Side-chain substitutions in a minibinder for a JAB domain protein

A tryptophan on one of the target's helices was the landmark of this site, with a phenylalanine and two arginines on neighbouring turns and a stretch of loop nearby. The target was a JAB domain-containing protein from Pseudomonadota, and the binder was a helical miniprotein of 63 residues. All structures and outcomes here were computed, so they are plausible predictions that no experiment has checked.

Target sequence: MPAPSELRMPRRLWDGLIAQLHARTGGETHESGAFLLGQMTEHGRRVTDVLYFDDLHPEVHARGVVDLPAAAFRRLWAIVRERGVQVVGDVHVHPYSARQSRIDRQNPLIAARGHVAIILPNFARPRIRRWSVGVYVYEGDHQWQAVGGCGRRFLVMEDDHE

Starting binder: DEETEDKAFKAGYQIYILYVLNGITKEEYREKLREWMEKNLDPSVSDEEKDRLIEKFTKEFLE

Here is the predicted structure of the unmutated complex.
């Protein structure tokens, strides 16, 4: 079954996510990341909340590769169950490029077809344009489809007319 | 045993995400979890323990 065609969130949530991910880099000494929580819809994935990796597992960045233990997944499940939401993606930062590395491709945090991983460049320093981020959909067997290229709007920000 | 259940929980939740994203059936969930256990758990883990864990995680995530 093909993955739904978008990942959508409020612009205020996106802006807050960028700021928090940058703040959580330890002064640009390590990466940061978060799960994207929400629901599947007829159009794709609607994000309503985020949950940062270091809130689930304080030692998440100790080895330079994001790997969460079973205890962190138990906490994640407890939270999503209580809130009535689902994990619909994740995001992490890179020091420089938003391209998925070989290590990223071979070590999916969520190894389920249709899962979306977003990569932010430059430690998520402010003024991230949505076209500068990497957006990838897991296809299984360590294969990923890069999405959000020209002519297609996979990552969608909902304006609330401020 | 605790270590076994932790590995299985993580896998069970990740297969549940597949259930959410792809709409696999409850039977497919159970089959995928059994396949994962056969490939990834110590061969000394009994079929009875695998069945217990499958039932436990089916109830936890799908019910």

That tryptophan, W77, lay against the binder's F9, Y13 and Y16 from helix 1, and E60 and F61 from helix 3. Binder helix 1 ran from the target's A70 and R74 to its L109–H115 segment and M40. Each candidate was made from, and compared with, the parent sequence, meaning the best design up to that point. Substitutions always refer to the binder.

1. E5D, L21H and E60L together weakened the modelled interaction. Binder D5 gained a salt bridge with target R74, while H21 kept target M40 but exchanged packing against G114 and H115 for a hydrogen bond to the V87 backbone. Binder L60 lost the glutamate's hydrogen bond to target W77 and its salt bridge with R81. The losses probably outweighed the gains, though no single substitution could be blamed.

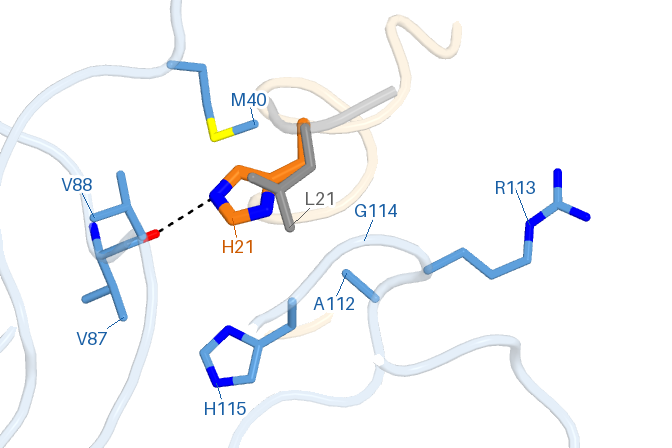
L21H near target M40, V87, G114 and H115, with the old side chain in gray, the new one in orange and target residues in blue. Only one of the repeated predictions is pictured each time, with dashes for its possible hydrogen bonds; some don't hold up in repeat predictions, and the text doesn't count them.

2. F9Y made the predicted interaction much weaker. The phenylalanine had rested against target F73, R74 and W77, whereas the tyrosine candidate could not be placed reliably. Since only a hydroxyl had been added, the ring tip may have had neither spare room nor a polar partner.

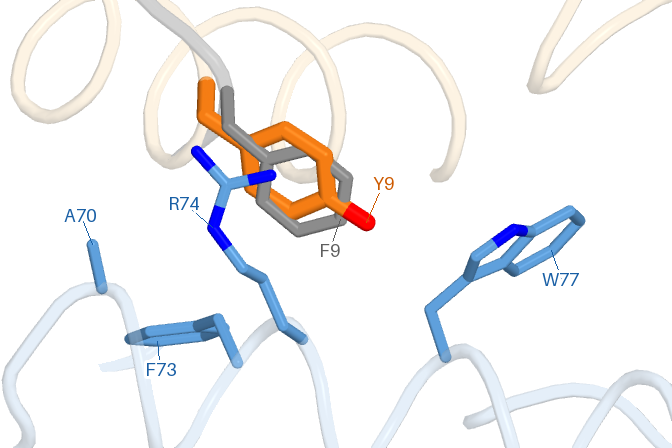
F9Y with target A70, F73, R74 and W77.

3. With F61I, the modelled interaction fell off sharply. The original ring on helix 3 had leaned on target W77, and no dependable complex emerged without it. A branched aliphatic side chain presumably could not reproduce that broad, flat contact.

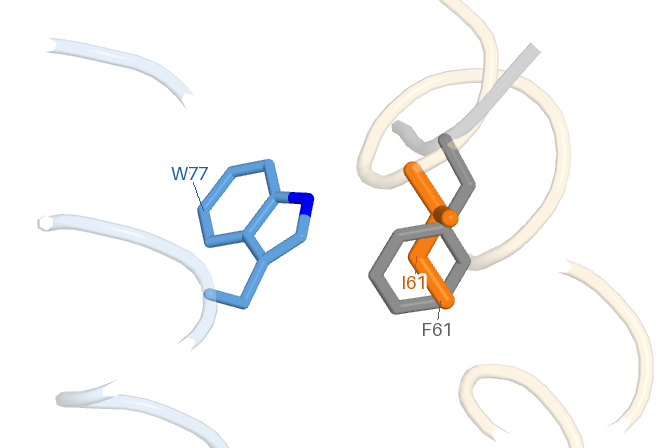
F61I beside target W77.

4. F61V also gave a far weaker predicted interaction. The binder's position was again uncertain. Valine is shorter than isoleucine, so it probably had even less chance of reaching target W77 as the phenylalanine had.

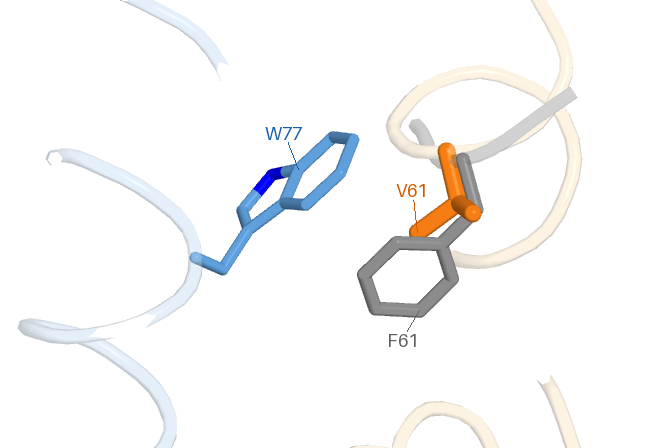
F61V laid onto the parent's pose, beside target W77.

5. F61T greatly weakened the computed interaction. Threonine has roughly valine's shape with a hydroxyl replacing a methyl, which offered target W77 still less nonpolar surface. There was no trustworthy arrangement to inspect, and the starting design remained the parent sequence.

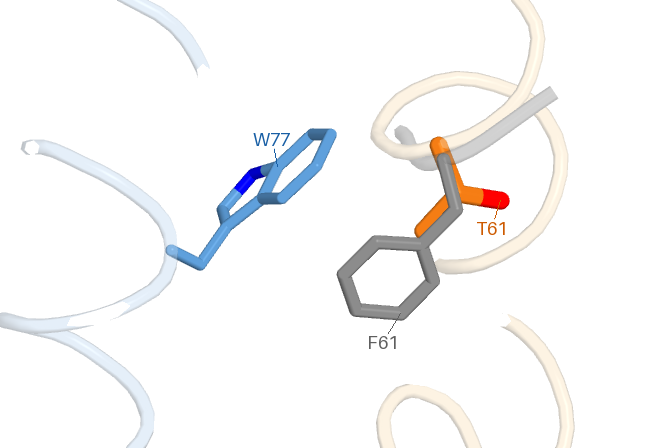
F61T superimposed on the parent's pose, with target W77.

6. L21I strengthened the modelled interaction, and this candidate became the parent sequence. Like the leucine, the isoleucine sat late in helix 1 against target M40, G114 and H115. Its different branching may have suited that patch, but the unchanged contacts did not explain the gain.

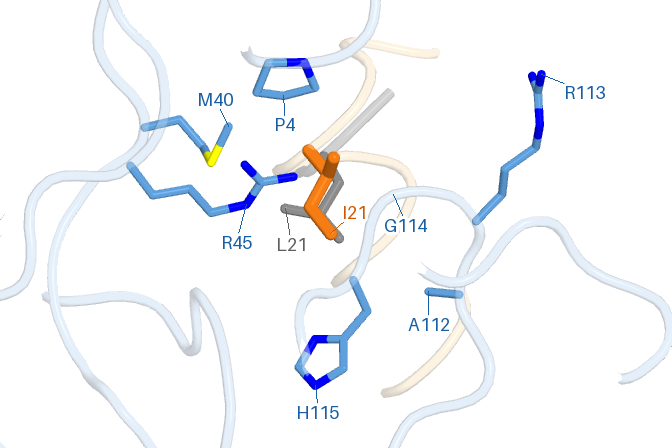
L21I among target P4, M40, G114 and H115.

7. After F61W, the predicted interaction was much weaker. The phenylalanine's contact with target W77 gave way to a complex too uncertain to interpret. Aromatic character alone was evidently insufficient: with both smaller and larger side chains faring badly, the position seemed to need phenylalanine's particular size and shape.

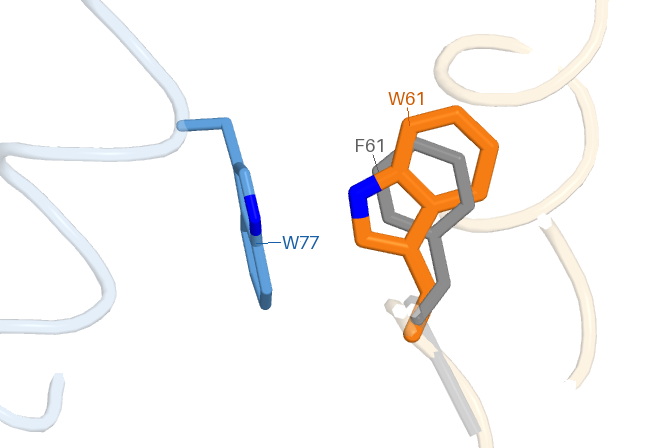
F61W next to target W77.

8. Q14D produced a stronger modelled interaction and joined I21 in the parent sequence. In the middle of helix 1, the glutamine had hydrogen-bonded to the backbone of target L109. The aspartate bonded to the A111 backbone instead and nestled against I110 and A111. Meanwhile, binder K10 moved its backbone hydrogen bond from target L68 to L109. A short carboxylate is a good acceptor for a backbone NH, and the rearrangement may have held this loop more closely.

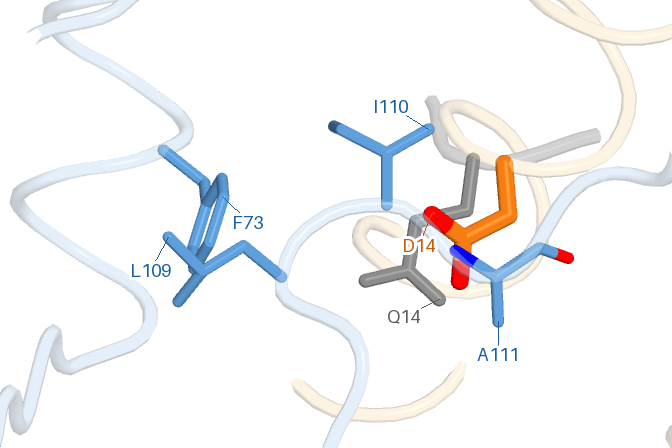
Q14D with target F73, L109, I110 and A111.

9. E60D left the predicted interaction weaker. The glutamate on helix 3 had both packed against and hydrogen-bonded to target W77, while forming a salt bridge with R81. Aspartate only grazed W77. The charge was the same, so the likely cost was the reach lost with one methylene.

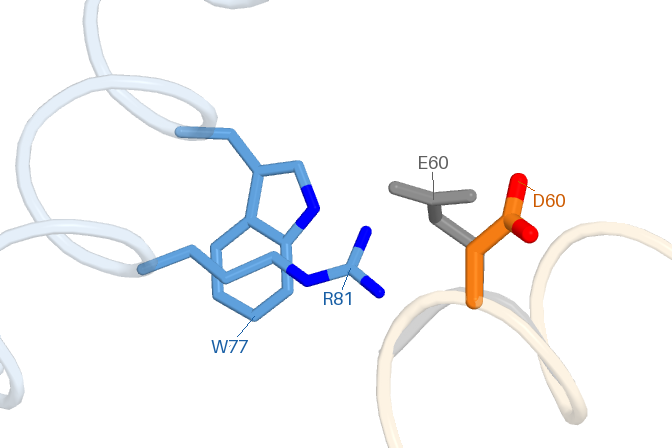
E60D alongside target W77 and R81.

10. F9L brought a large drop in the modelled interaction. Leucine retained the contact with target R74 but lost F73 and W77, and binder Y13 shifted from target F73 to I110. Being hydrophobic was apparently not enough to span the space between the target's aromatic rings.

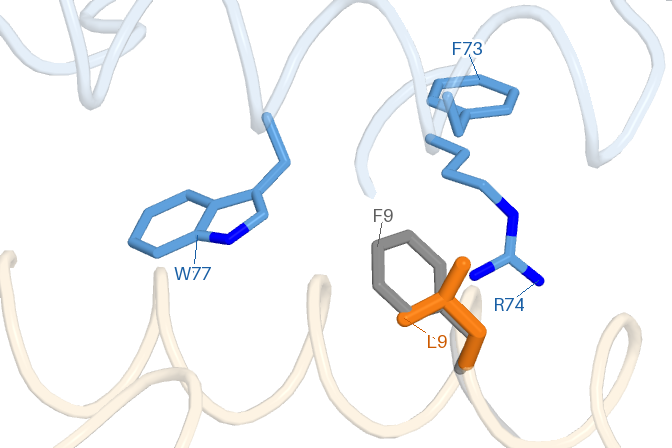
F9L facing target F73, R74 and W77.

11. Combining E5M, F9V and F61L made the computed interaction far weaker. Binder E5 had only brushed target R74, but both phenylalanines had lain against W77, and this candidate had no reliable placement. Removing the two rings was the likeliest cause given the earlier results, although the three effects could not be separated.

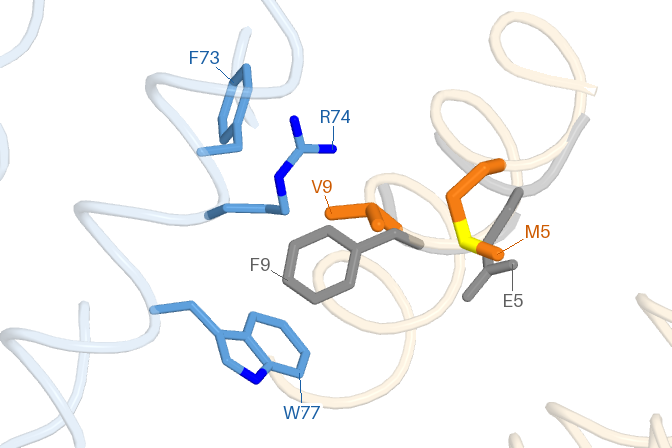
F9V and E5M with target F73, R74 and W77.

12. E5L, D6T and E60K, made together, severely weakened the modelled interaction. In the parent sequence, D6 had paired with target R74 and E60 with target R81, but the new contacts could not be determined. Removing three acids and adding a lysine opposite an arginine-bearing helix plausibly spoiled the charge match, with each substitution's share unknown.

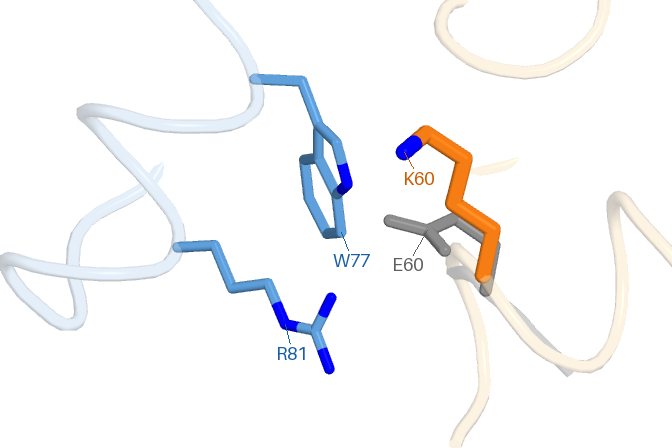
E60K laid onto the parent's pose, near target W77 and R81.

13. For F9Q, the predicted interaction came out much weaker. No convincing bound arrangement was found. A flexible polar amide would be costly to bury where the phenyl ring had met target F73, R74 and W77, which may account for the result.

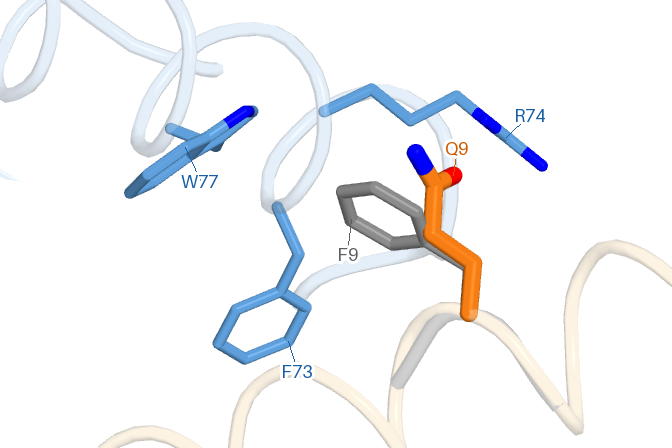
F9Q overlaid on the parent's pose, with target F73, R74 and W77.

14. Y13W weakened the modelled interaction by a wide margin. The new ring on helix 1 kept target L76 and W77 but traded F73 for V87. Further along, binder V20 picked up target M40, and binder N22 lost its hydrogen bond to the target's R113 backbone. The bulkier indole may have nudged the helix out of its seat.

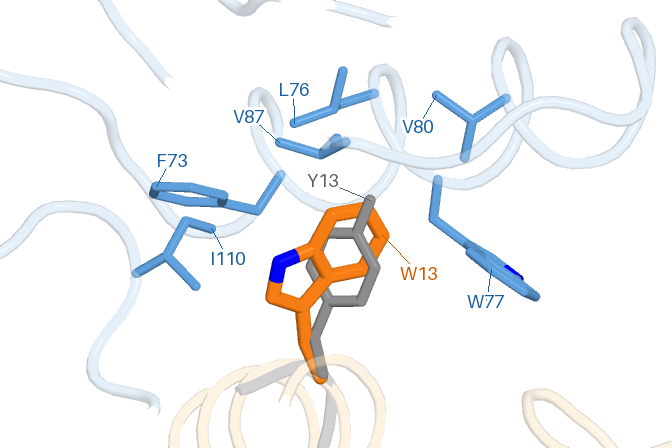
Y13W among target F73, L76, W77 and V87.

15. With D6Y, the computed interaction got weaker. Early in helix 1, the aspartate had rested on target A70 and formed a salt bridge with R74, whereas tyrosine merely skimmed A70. Binder Y13 gained a contact with target I110, which apparently did not make up for the lost ion pair.

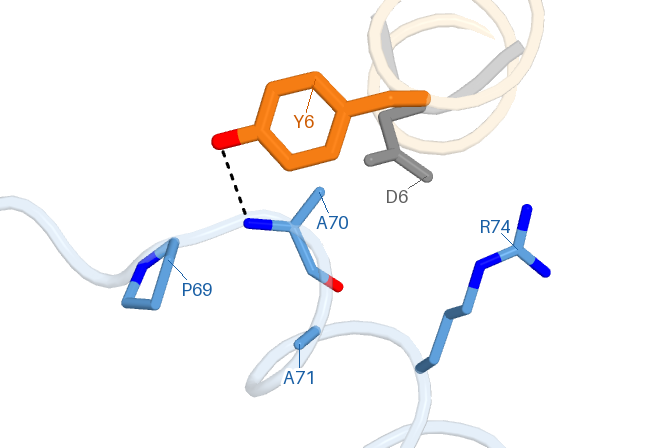
D6Y near target P69, A70, A71 and R74.

16. F9M reduced the predicted interaction, though less than the earlier substitutions at this position had. Methionine lay against target A70 and R74, leaving F73 and W77. Binder Y13 gained target I110, but N22 lost its bond to the target's R113 backbone and E60 its salt bridge with target R81. A long, flexible, nonpolar chain perhaps filled part of the ring's space without replacing its aromatic contacts.

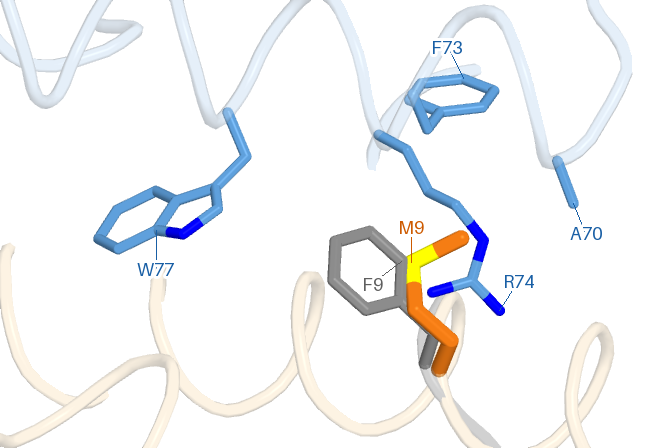
F9M with target A70, F73, R74 and W77.

17. F61V, now in a parent sequence carrying D14 and I21, again made the modelled interaction much weaker. This time the contacts could be read, and valine scarcely reached target W77. Neighbouring binder E60 lost its hydrogen bond to W77 and its salt bridge with target R81, pairing with R74 instead. This suggested that F61 also helped to position the glutamate.

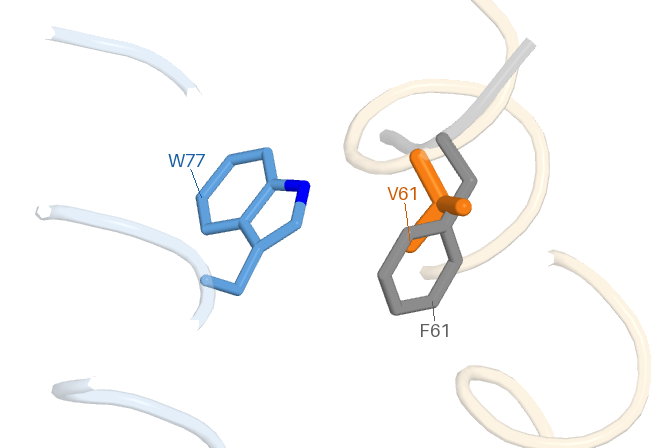
F61V opposite target W77.

18. E5D, I17M and F57Y together made the predicted interaction stronger, and all three entered the parent sequence. Binder D5 turned a glancing contact with target R74 into a salt bridge. On helix 3, Y57 hydrogen-bonded to the same arginine, where the phenylalanine had made no consistent target contact. Binder M17 kept target I110 but released A112, which binder L18 took up, and binder Y13 lost target F73. Fuller engagement of R74 was a plausible explanation, but no substitution was tested alone, and D5 had also appeared in the unsuccessful first candidate.

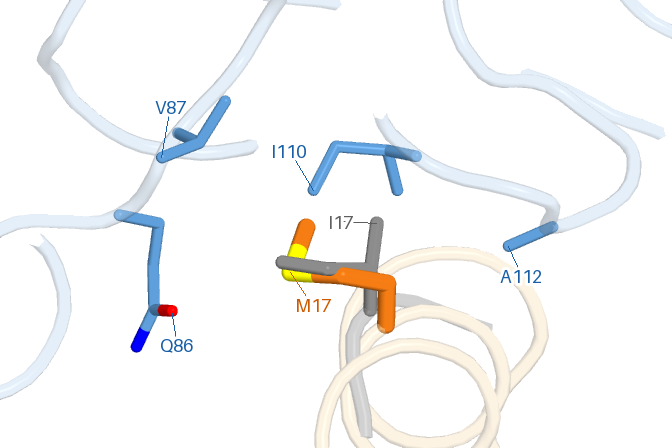
I17M with target Q86, V87, I110 and A112.

19. F9I left the modelled interaction far weaker. Isoleucine touched target A70 and R74 but missed F73 and W77. Binder Y57 also lost its hydrogen bond to target R74, and binder L18 its contact with target R113. As with leucine and methionine, an aliphatic chain seemed unable to do the ring's job.

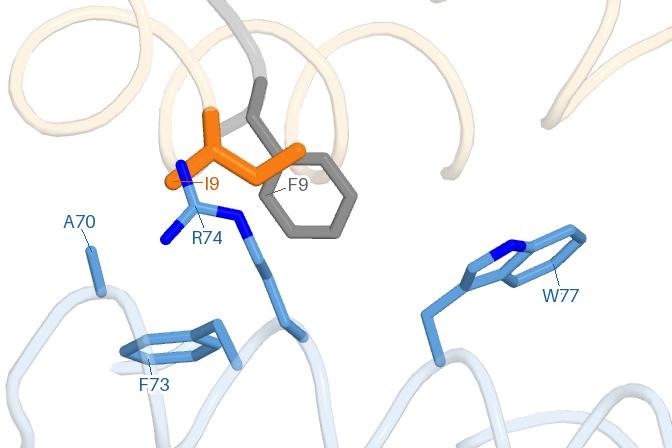
F9I beside target A70, F73, R74 and W77.

The best design overall was candidate 18, which carried E5D, Q14D, I17M, L21I and F57Y. Its modelled interaction was much stronger than that of the starting design, and its interface was predicted with confidence.

Final binder: DEETDDKAFKAGYDIYMLYVINGITKEEYREKLREWMEKNLDPSVSDEEKDRLIEKYTKEFLE

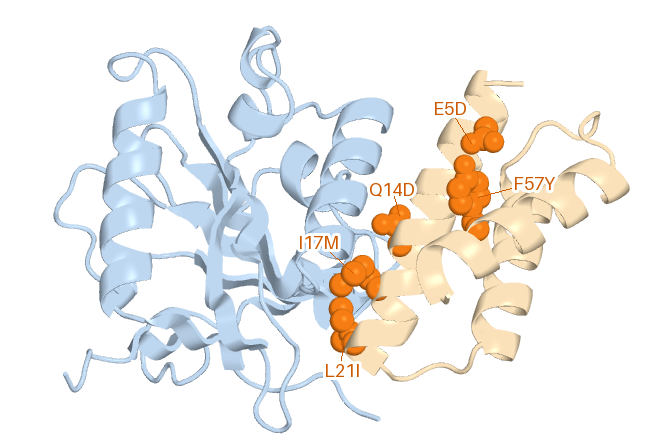
The whole final complex, with the target in pale blue, the binder in pale orange and the side chains that differ from the start as orange spheres.

Above all, the predictions favored closely fitted aromatic rings around target W77: phenylalanine at binder positions 9 and 61, and tyrosine over tryptophan at 13. Every replacement tried at these positions weakened the modelled interaction, even the addition of a single hydroxyl at 9.

Around that core, the predictions favored acidic and hydrogen-bonding partners for the target's arginines. Binder position 60 did best with glutamate, long enough to reach target W77 and R81, and position 6 with aspartate facing target R74. Binder D5 and Y57 also engaged R74, although their benefit was seen only together with M17. Along the target's loop, the preferred choices were aspartate at binder position 14 to meet the A111 backbone, and isoleucine at 21 against target M40 and G114. Binder K10, Y16, L18, V20 and N22 completed the interface but were never varied, so their preferences remained unknown.

On these predictions, the things to avoid were aliphatic, polar or larger replacements for the two core phenylalanines, extra bulk at position 13, a shorter acid at 60, and removal of the negative charges facing target R74 and R81.